The target is an slr1659 superfamily regulator from Nannocystis sp.: MEVRETEAVVRFSPETATVYFSGALRLANVKAYDNVAKLLHAAAAQVGEQPLVLDFKELKFLNSSGITALSLFVVGARKAGKPQLKLVGSKATAWQQKSLANFQMLWKEVPLVIE

The starting binder is a nanobody, numbered sequentially along its chain: QVQLQESGGGLVQAGGSLKLSCTASGLDFEDFIVGWFRQIARKKREFVASIAGADGKINYLDSVKGRFIISRDDAKNTLYLQMNSLKPEDTAVYYCAATLPFYNPIIPENYPYWGQGTQVTVSS

Modelled complex:
């Protein structure tokens, strides 16, 4: 499963139970992220009892609408009690440390790995 | 889908009171910051009040402090605004809105979810 935007790709790999974010996500508003949200929900349905990994290591930029859209997914997963989530980010990308910590504020038990 | 719906607006004389309600479907207010904004004709939406889900922190616009009381009933998933000592300058469309806990509640651009609004008219 894959969503291609002008500057970004979001791809789910069932083999790794991982959604990979790459490029720059700068969509105009939260509604513009509906296809990304649909991919996340479909990935959540496929991983079953495995944690769903959200891998941001190749994502150079994420705008405030994107942070909001991903945060709503995190809240939904917490309320449903599944899937469990794991967040992976890069030390090289300064925005990620604060933004990924915000996702942990929504669901404290979600592991965050900065590589 | 998330939907917010306001009710309780109407026409009231200066010095009177109204109570606004907002119900939600598709989200639980306890997970969000929820608040009221108002729009006076042809002006930008103005922050009125907010209440945070987790810690219950309340913020008010200075001009409504002591007159307006925001509250929330999580069991009913309902937000309230008790408006007392109403003045003609309180005449506006009032909007219910919801945002995430890490955003500044005063900034309307931080809110992804909005109701359709309810008219409050205060006559002299």
């Amino acid at each position: 499963m894959e969503v291609r935007e002008t500057e970004a790709v979001v791809r789910f790999s069932p083999e790794t139970a991982t959604v990979y974010f790459s490029g720059a996500l700068r969509l105009a508003n939260v509604k513009a992220y509906d296809n990304v949200a649909k991919l996340l929900h479909a990935a959540a349905a496929q991983v079953g009892e495995q944690p769903l990994v959200l891998d941001f290591k190749e994502l150079k930029f994420l705008n405030s609408s994107g942070i909001t859209a991903l945060s709503l997914f995190v809240v939904g997963a917490r309320k449903a009690g599944k899937p469990q989530l794991k967040l992976v980010g890069s030390k090289a990308t300064a925005w990620q440390q604060k933004s990924l910590a915000n996702f942990q504020m929504l669901w404290k038990e979600v592991p965050l790995v900065i590589e | 889908q998330v939907q917010l719906q306001e009710s309780g607006g109407g026409l009231v004389q200066a010095g009177g009171s109204l109570k606004l309600s907002c119900t939600a479907s598709g989200l639980d207010f306890e997970d969000f910051i929820v608040g009221w904004f108002r729009q006076i004709a042809r002006k930008k939406r103005e922050f009125v009040a907010s209440i945070a889900g987790a810690d219950g922190k309340i913020n008010y616009l200075d001009s409504v402090k002591g007159r307006f009381i925001i509250s929330r009933d999580d069991a009913k998933n309902t937000l309230y605004l008790q408006m007392n000592s109403l003045k003609p300058e309180d005449t506006a469309v009032y909007y219910c809105a919801a945002t995430l806990p890490f955003y500044n509640p005063i900034i309307p651009e931080n809110y992804p979810y909005w109701g359709q609004g309810t008219q409050v008219t205060v006559s002299s």

The site is a helical surface of the target. The binder's CDR3 loop lies against target residues I67, T68, S71, L72, N102, M105 and L106, while CDR1 meets L72, V75 and the positively charged R78 and K79. All structures and changes in binding here are computed, not measured. Each round edits the current lead, the best binder so far, and is compared with it.

## Round 1

Are Y103→F and Y113→S harmful or helpful to the complex? Very harmful, the prediction says. In CDR3, Y103 hydrogen-bonds to the target's T68, and Y113 rests against its L72. Phenylalanine lacks the hydroxyl and serine lacks the ring, so either loss could explain why the variant has no reliable placement. The starting design remains the current lead.

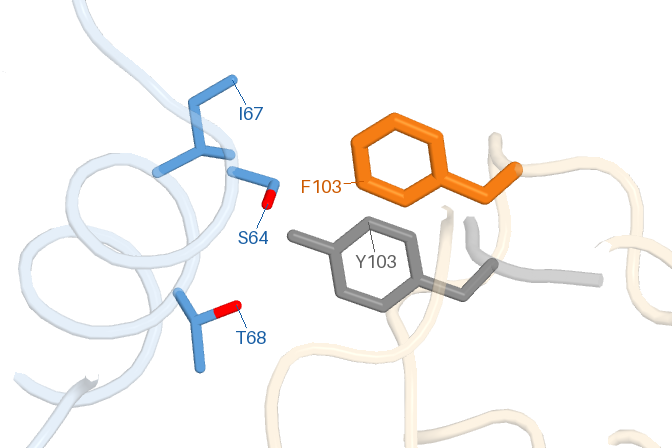
Y103→F near the target's S64, I67 and T68, with the old side chain gray, the new one orange and target residues blue. The close-ups each come from a single predicted structure, whose polar contacts are dashed; a bond that most other predictions lack is treated as absent in the text.

## Round 2

Do D31→E and F102→I strengthen binding? No, predicted binding gets much weaker. D31 in CDR1 touches the target's V75 and forms salt bridges with its R78 and K79. F102 in CDR3 nestles among the target's I67, S71, N102, M105 and L106. No dependable complex emerges, perhaps because glutamate moves the charge outward or isoleucine cannot cover the ring's area.

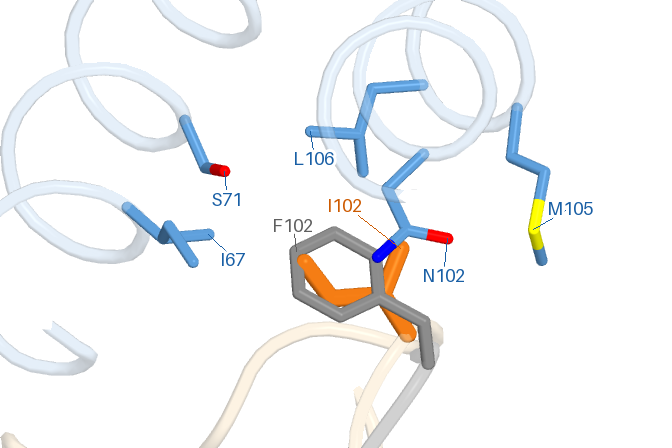
F102→I among the target's I67, S71, N102, M105 and L106.

## Round 3

Does binding survive P101→I and F102→M intact? No, it is predicted to weaken sharply, and the binder's position becomes uncertain. Both original residues touch the target's L106. The replacements are still hydrophobic but give up rigid rings, which may help shape CDR3.

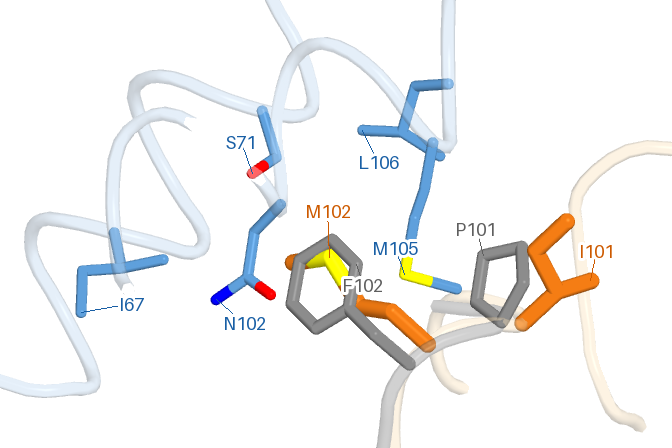
F102→M and P101→I by the target's I67, S71, N102, M105 and L106.

## Round 4

Does binding get worse or better with D28→Y and F102→Y? Much worse, most likely, with no trustworthy modelled complex. Tyrosine cannot keep the salt bridge from CDR1's D28 to the target's K79, and at 102 it brings a hydroxyl into largely nonpolar surroundings. Either could be responsible.

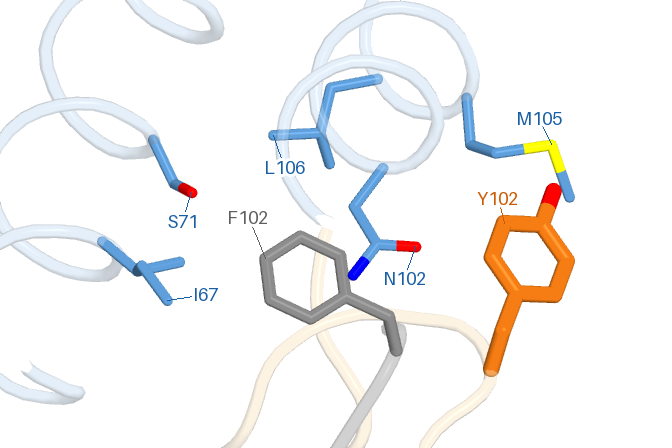
F102→Y facing the target's I67, S71, N102, M105 and L106.

## Round 5

Are L100→Y and F102→L harmful or helpful? They are predicted to be very harmful. L100 in CDR3 lies against the target's T68 and S71, where tyrosine may be too bulky, while leucine at 102 offers less surface than phenylalanine. The variant finds no convincing fit.

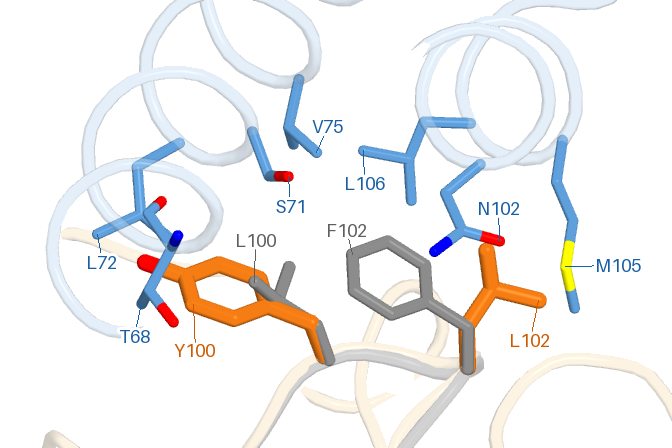
F102→L and L100→Y, overlaid on the earlier pose, near the target's T68, S71, L72, V75, N102, M105 and L106.

## Round 6

Do L100→K and F102→M strengthen binding? No, computed binding falls steeply, and the arrangement is unresolved. Lysine puts a charge where leucine met the target's uncharged T68 and S71, which may be costly. Methionine again replaces the ring at 102, so the blame cannot be divided.

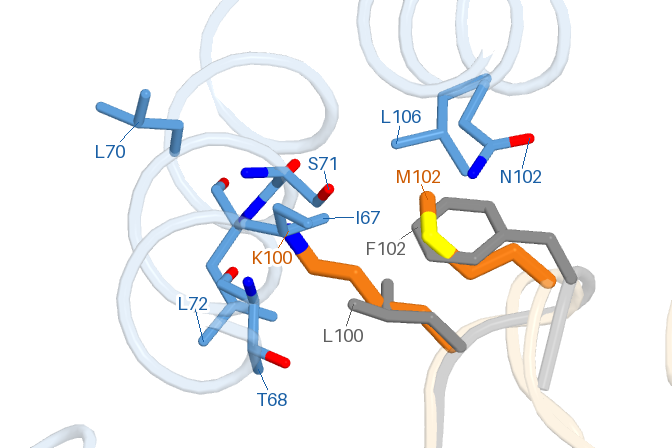
F102→M and L100→K, overlaid on the earlier pose, near the target's I67, T68, L70, S71, L72, N102 and L106.

## Round 7

Does binding survive F102→Y and Y113→H intact? No, it weakens in the prediction, though a complex still forms. Y102 gains a hydrogen bond to the target's S71 and keeps the other contacts of F102 except I67. The smaller H113 only grazes the target's L72, and the binder's D31 loses touch with target V75. The new bond apparently does not repay the lost packing.

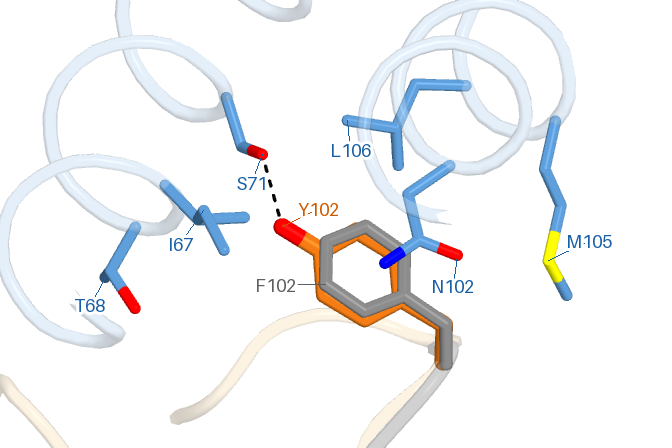
F102→Y with the target's I67, T68, S71, N102, M105 and L106.

## Round 8

Is binding worse or better with D31→N and F102→S? Far worse, by prediction, with no settled placement. Asparagine removes the charge that paired with the target's R78 and K79, and serine probably leaves a gap where the ring sat.

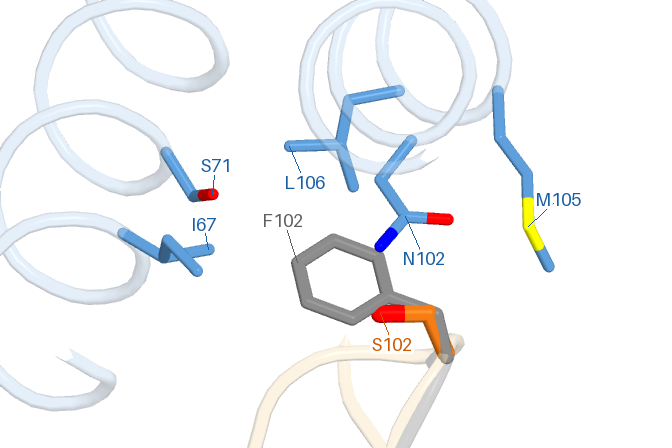
F102→S, overlaid on the earlier pose, by the target's I67, S71, N102, M105 and L106.

## Round 9

Are L100→T and Y113→N harmful or helpful? Harmful, the calculation suggests, and the new contacts cannot be read reliably. Both replacements are smaller and more polar, so they probably cover the target's T68, S71 and L72 less well.

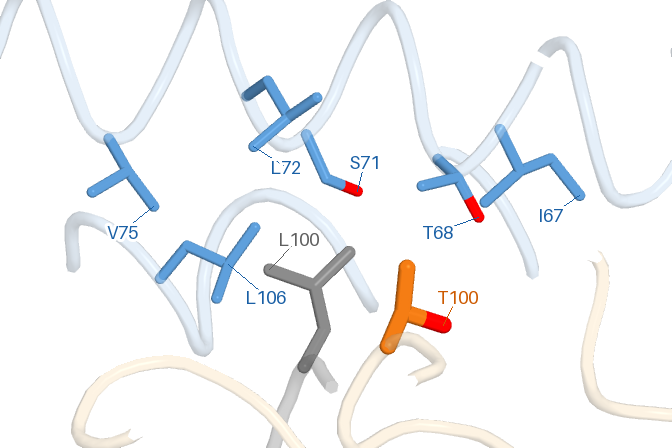
L100→T near the target's I67, T68, S71, L72, V75 and L106.

## Round 10

Do A54→E and G56→R strengthen binding? Yes, predicted binding strengthens. Neither CDR2 position holds a steady contact with the target before or after, so the contacts do not explain the gain. Both edits are carried forward into the current lead.

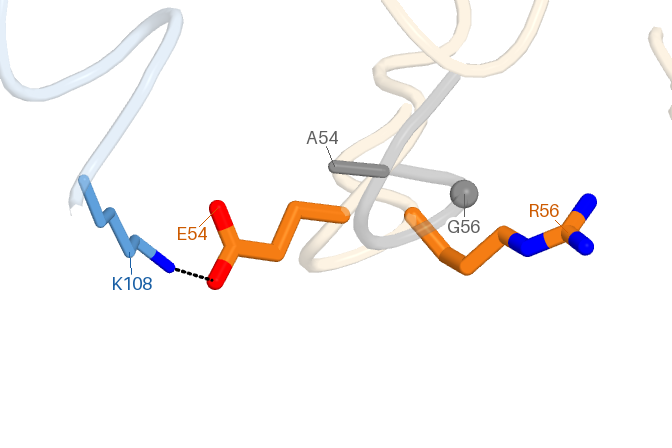
A54→E and G56→R with the target's K108.

## Round 11

Does binding survive I33→T and I106→R intact? Yes, predicted binding stays about the same. Binder positions 33 in CDR1 and 106 in CDR3 have no lasting target contact in either form, which may be why they tolerate polar replacements. The current lead is unchanged.

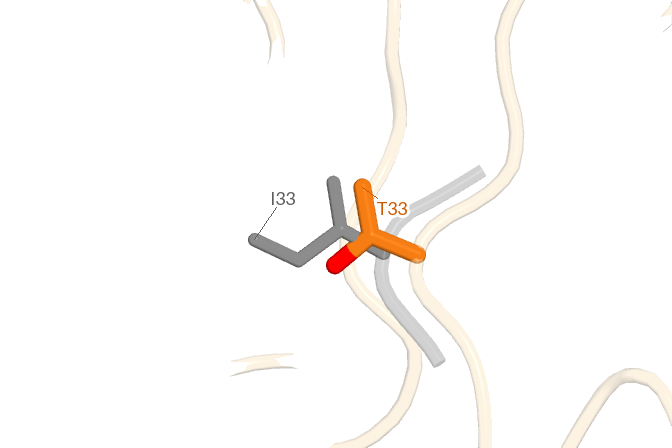
I33→T, with no target residue close enough to be drawn.

## Round 12

Does binding get worse or better with E30→G and D31→F? Much worse, most likely, as the modelled complex becomes unreliable. E30 forms a salt bridge with the target's K79, and D31 with both R78 and K79. Removing both acids plausibly leaves this positive patch poorly matched.

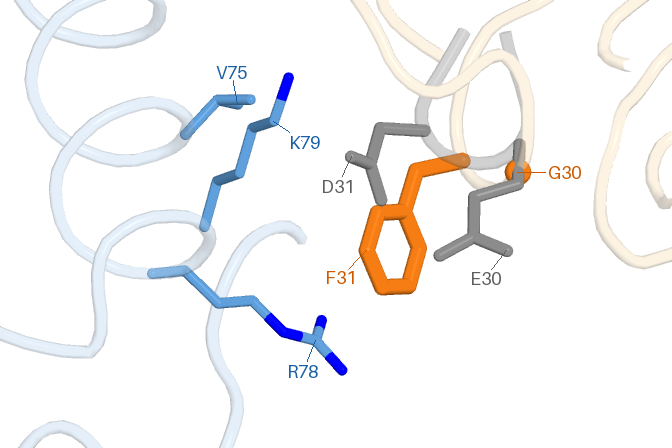
D31→F and E30→G beside the target's V75, R78 and K79.

## Round 13

Are F102→Y and P112→A harmful or helpful? Very harmful in the prediction, which gives no clear binding position. P112 in CDR3 leans on the target's T68, and alanine offers less surface there. Tyrosine at 102, seen in earlier losses, may also contribute.

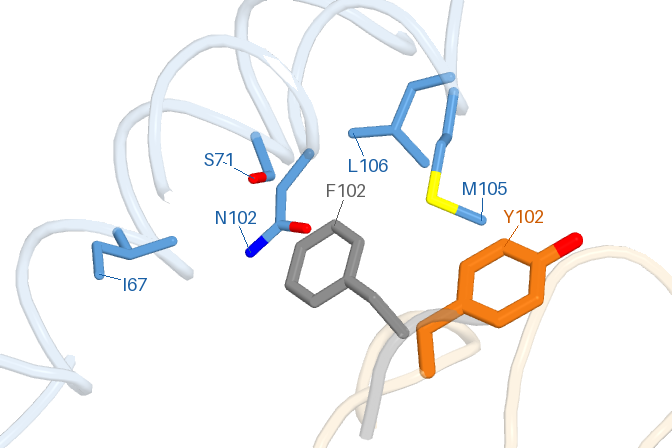
F102→Y against the target's I67, S71, N102, M105 and L106.

## Round 14

Do I33→T and P112→I strengthen binding? Yes, predicted binding becomes much stronger. I112 keeps proline's contact with the target's T68 and also reaches L72, a good partner for a branched hydrophobic side chain. T33 still has no steady target contact. That makes I112 the likelier cause, though it is not tested alone. Both edits join the current lead.

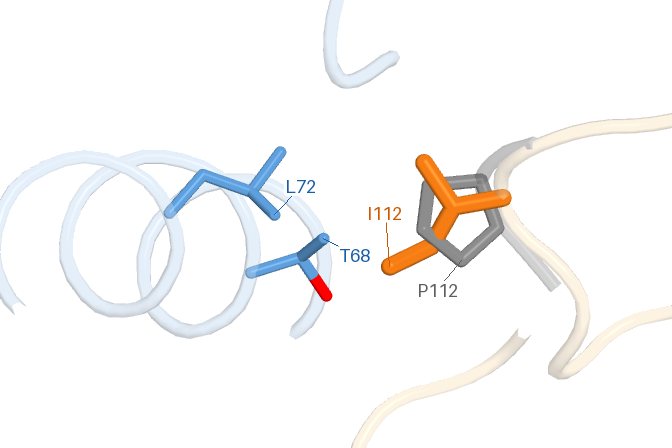
P112→I beside the target's T68 and L72.

## Round 15

Does binding survive D28→Y and Y103→L intact? No, it is expected to weaken greatly, with no credible fit. The edits remove the acid that pairs with the target's K79 and the hydroxyl that likely bonds to its T68, so both loops stand to lose a polar anchor.

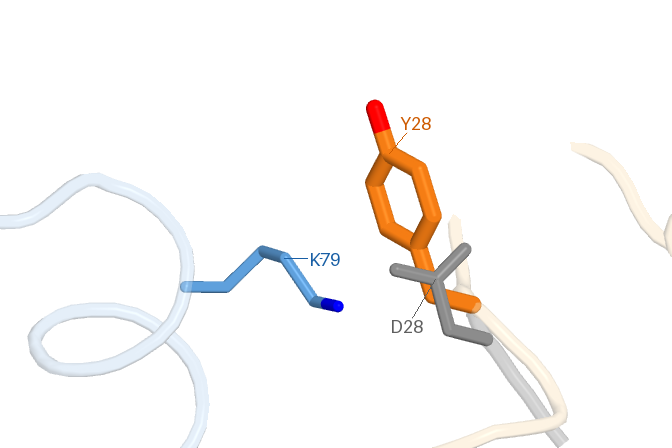
D28→Y next to the target's K79.

## Round 16

Is binding worse or better with F102→N and I112→N? Far worse, the model indicates, and the binder cannot be placed with confidence. Small polar amides are probably poor substitutes for hydrophobic side chains facing the target's I67, M105 and L106 at one spot and T68 and L72 at the other.

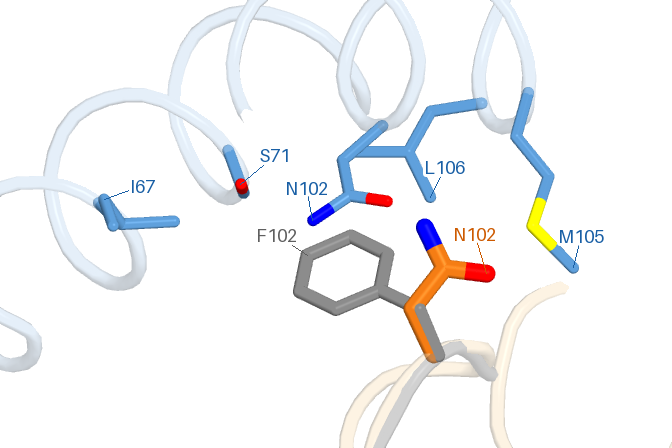
Binder F102→N, overlaid on the earlier pose, among the target's I67, S71, N102, M105 and L106.

## Round 17

Are D28→N and E30→Y harmful or helpful? Very harmful, by prediction. Both salt bridges to the target's K79 vanish: N28 only brushes K79, and Y30 just skims the target's R78. Asparagine is close to aspartate in size, which suggests that charge matters here.

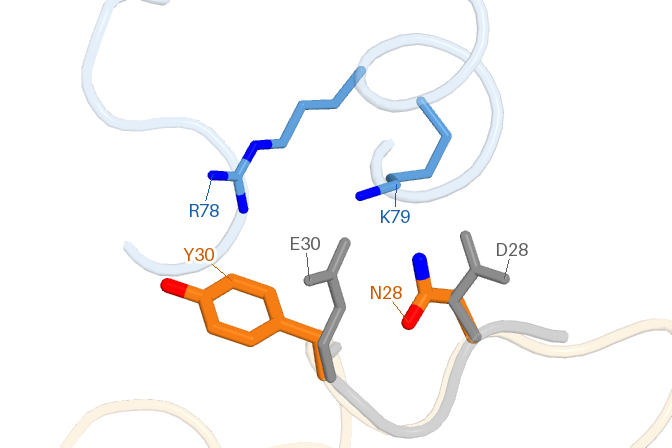
D28→N and E30→Y near the target's R78 and K79.

## What the target wants

The best design overall comes from round 14 and carries I33→T, A54→E, G56→R and P112→I: QVQLQESGGGLVQAGGSLKLSCTASGLDFEDFTVGWFRQIARKKREFVASIAGEDRKINYLDSVKGRFIISRDDAKNTLYLQMNSLKPEDTAVYYCAATLPFYNPIIPENYIYWGQGTQVTVSS

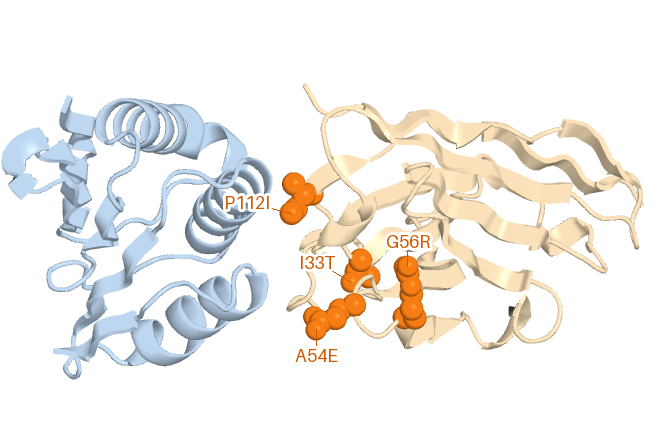
The final complex, with the target pale blue, the binder pale orange and side chains that differ from the start as orange spheres.

Its predicted binding is far better than the start's, and its modelled interface is confident. Here the binder's E54 forms a salt bridge with K108 in a target loop, a contact that was not steady in round 10.

Because the edits come in pairs, each position's role is an inference. In CDR1, the predictions favor acidic D28, E30 and D31 opposite the target's R78 and K79, with F32 against its L72. In CDR2, an acid at 54 suits the target's K108.

In CDR3, they favor phenylalanine at 102 among the target's I67, M105 and L106, flanked by L100, P101 and the hydrogen-bonding Y103. Hydrophobic I112 and aromatic Y113 cover the target's L72, with I112 also meeting T68.

The predictions argue against neutralizing the CDR1 acids, shrinking or adding polarity to the hydrophobic CDR3 contacts, and replacing F102: every variant that changes it fares worse, even with tyrosine.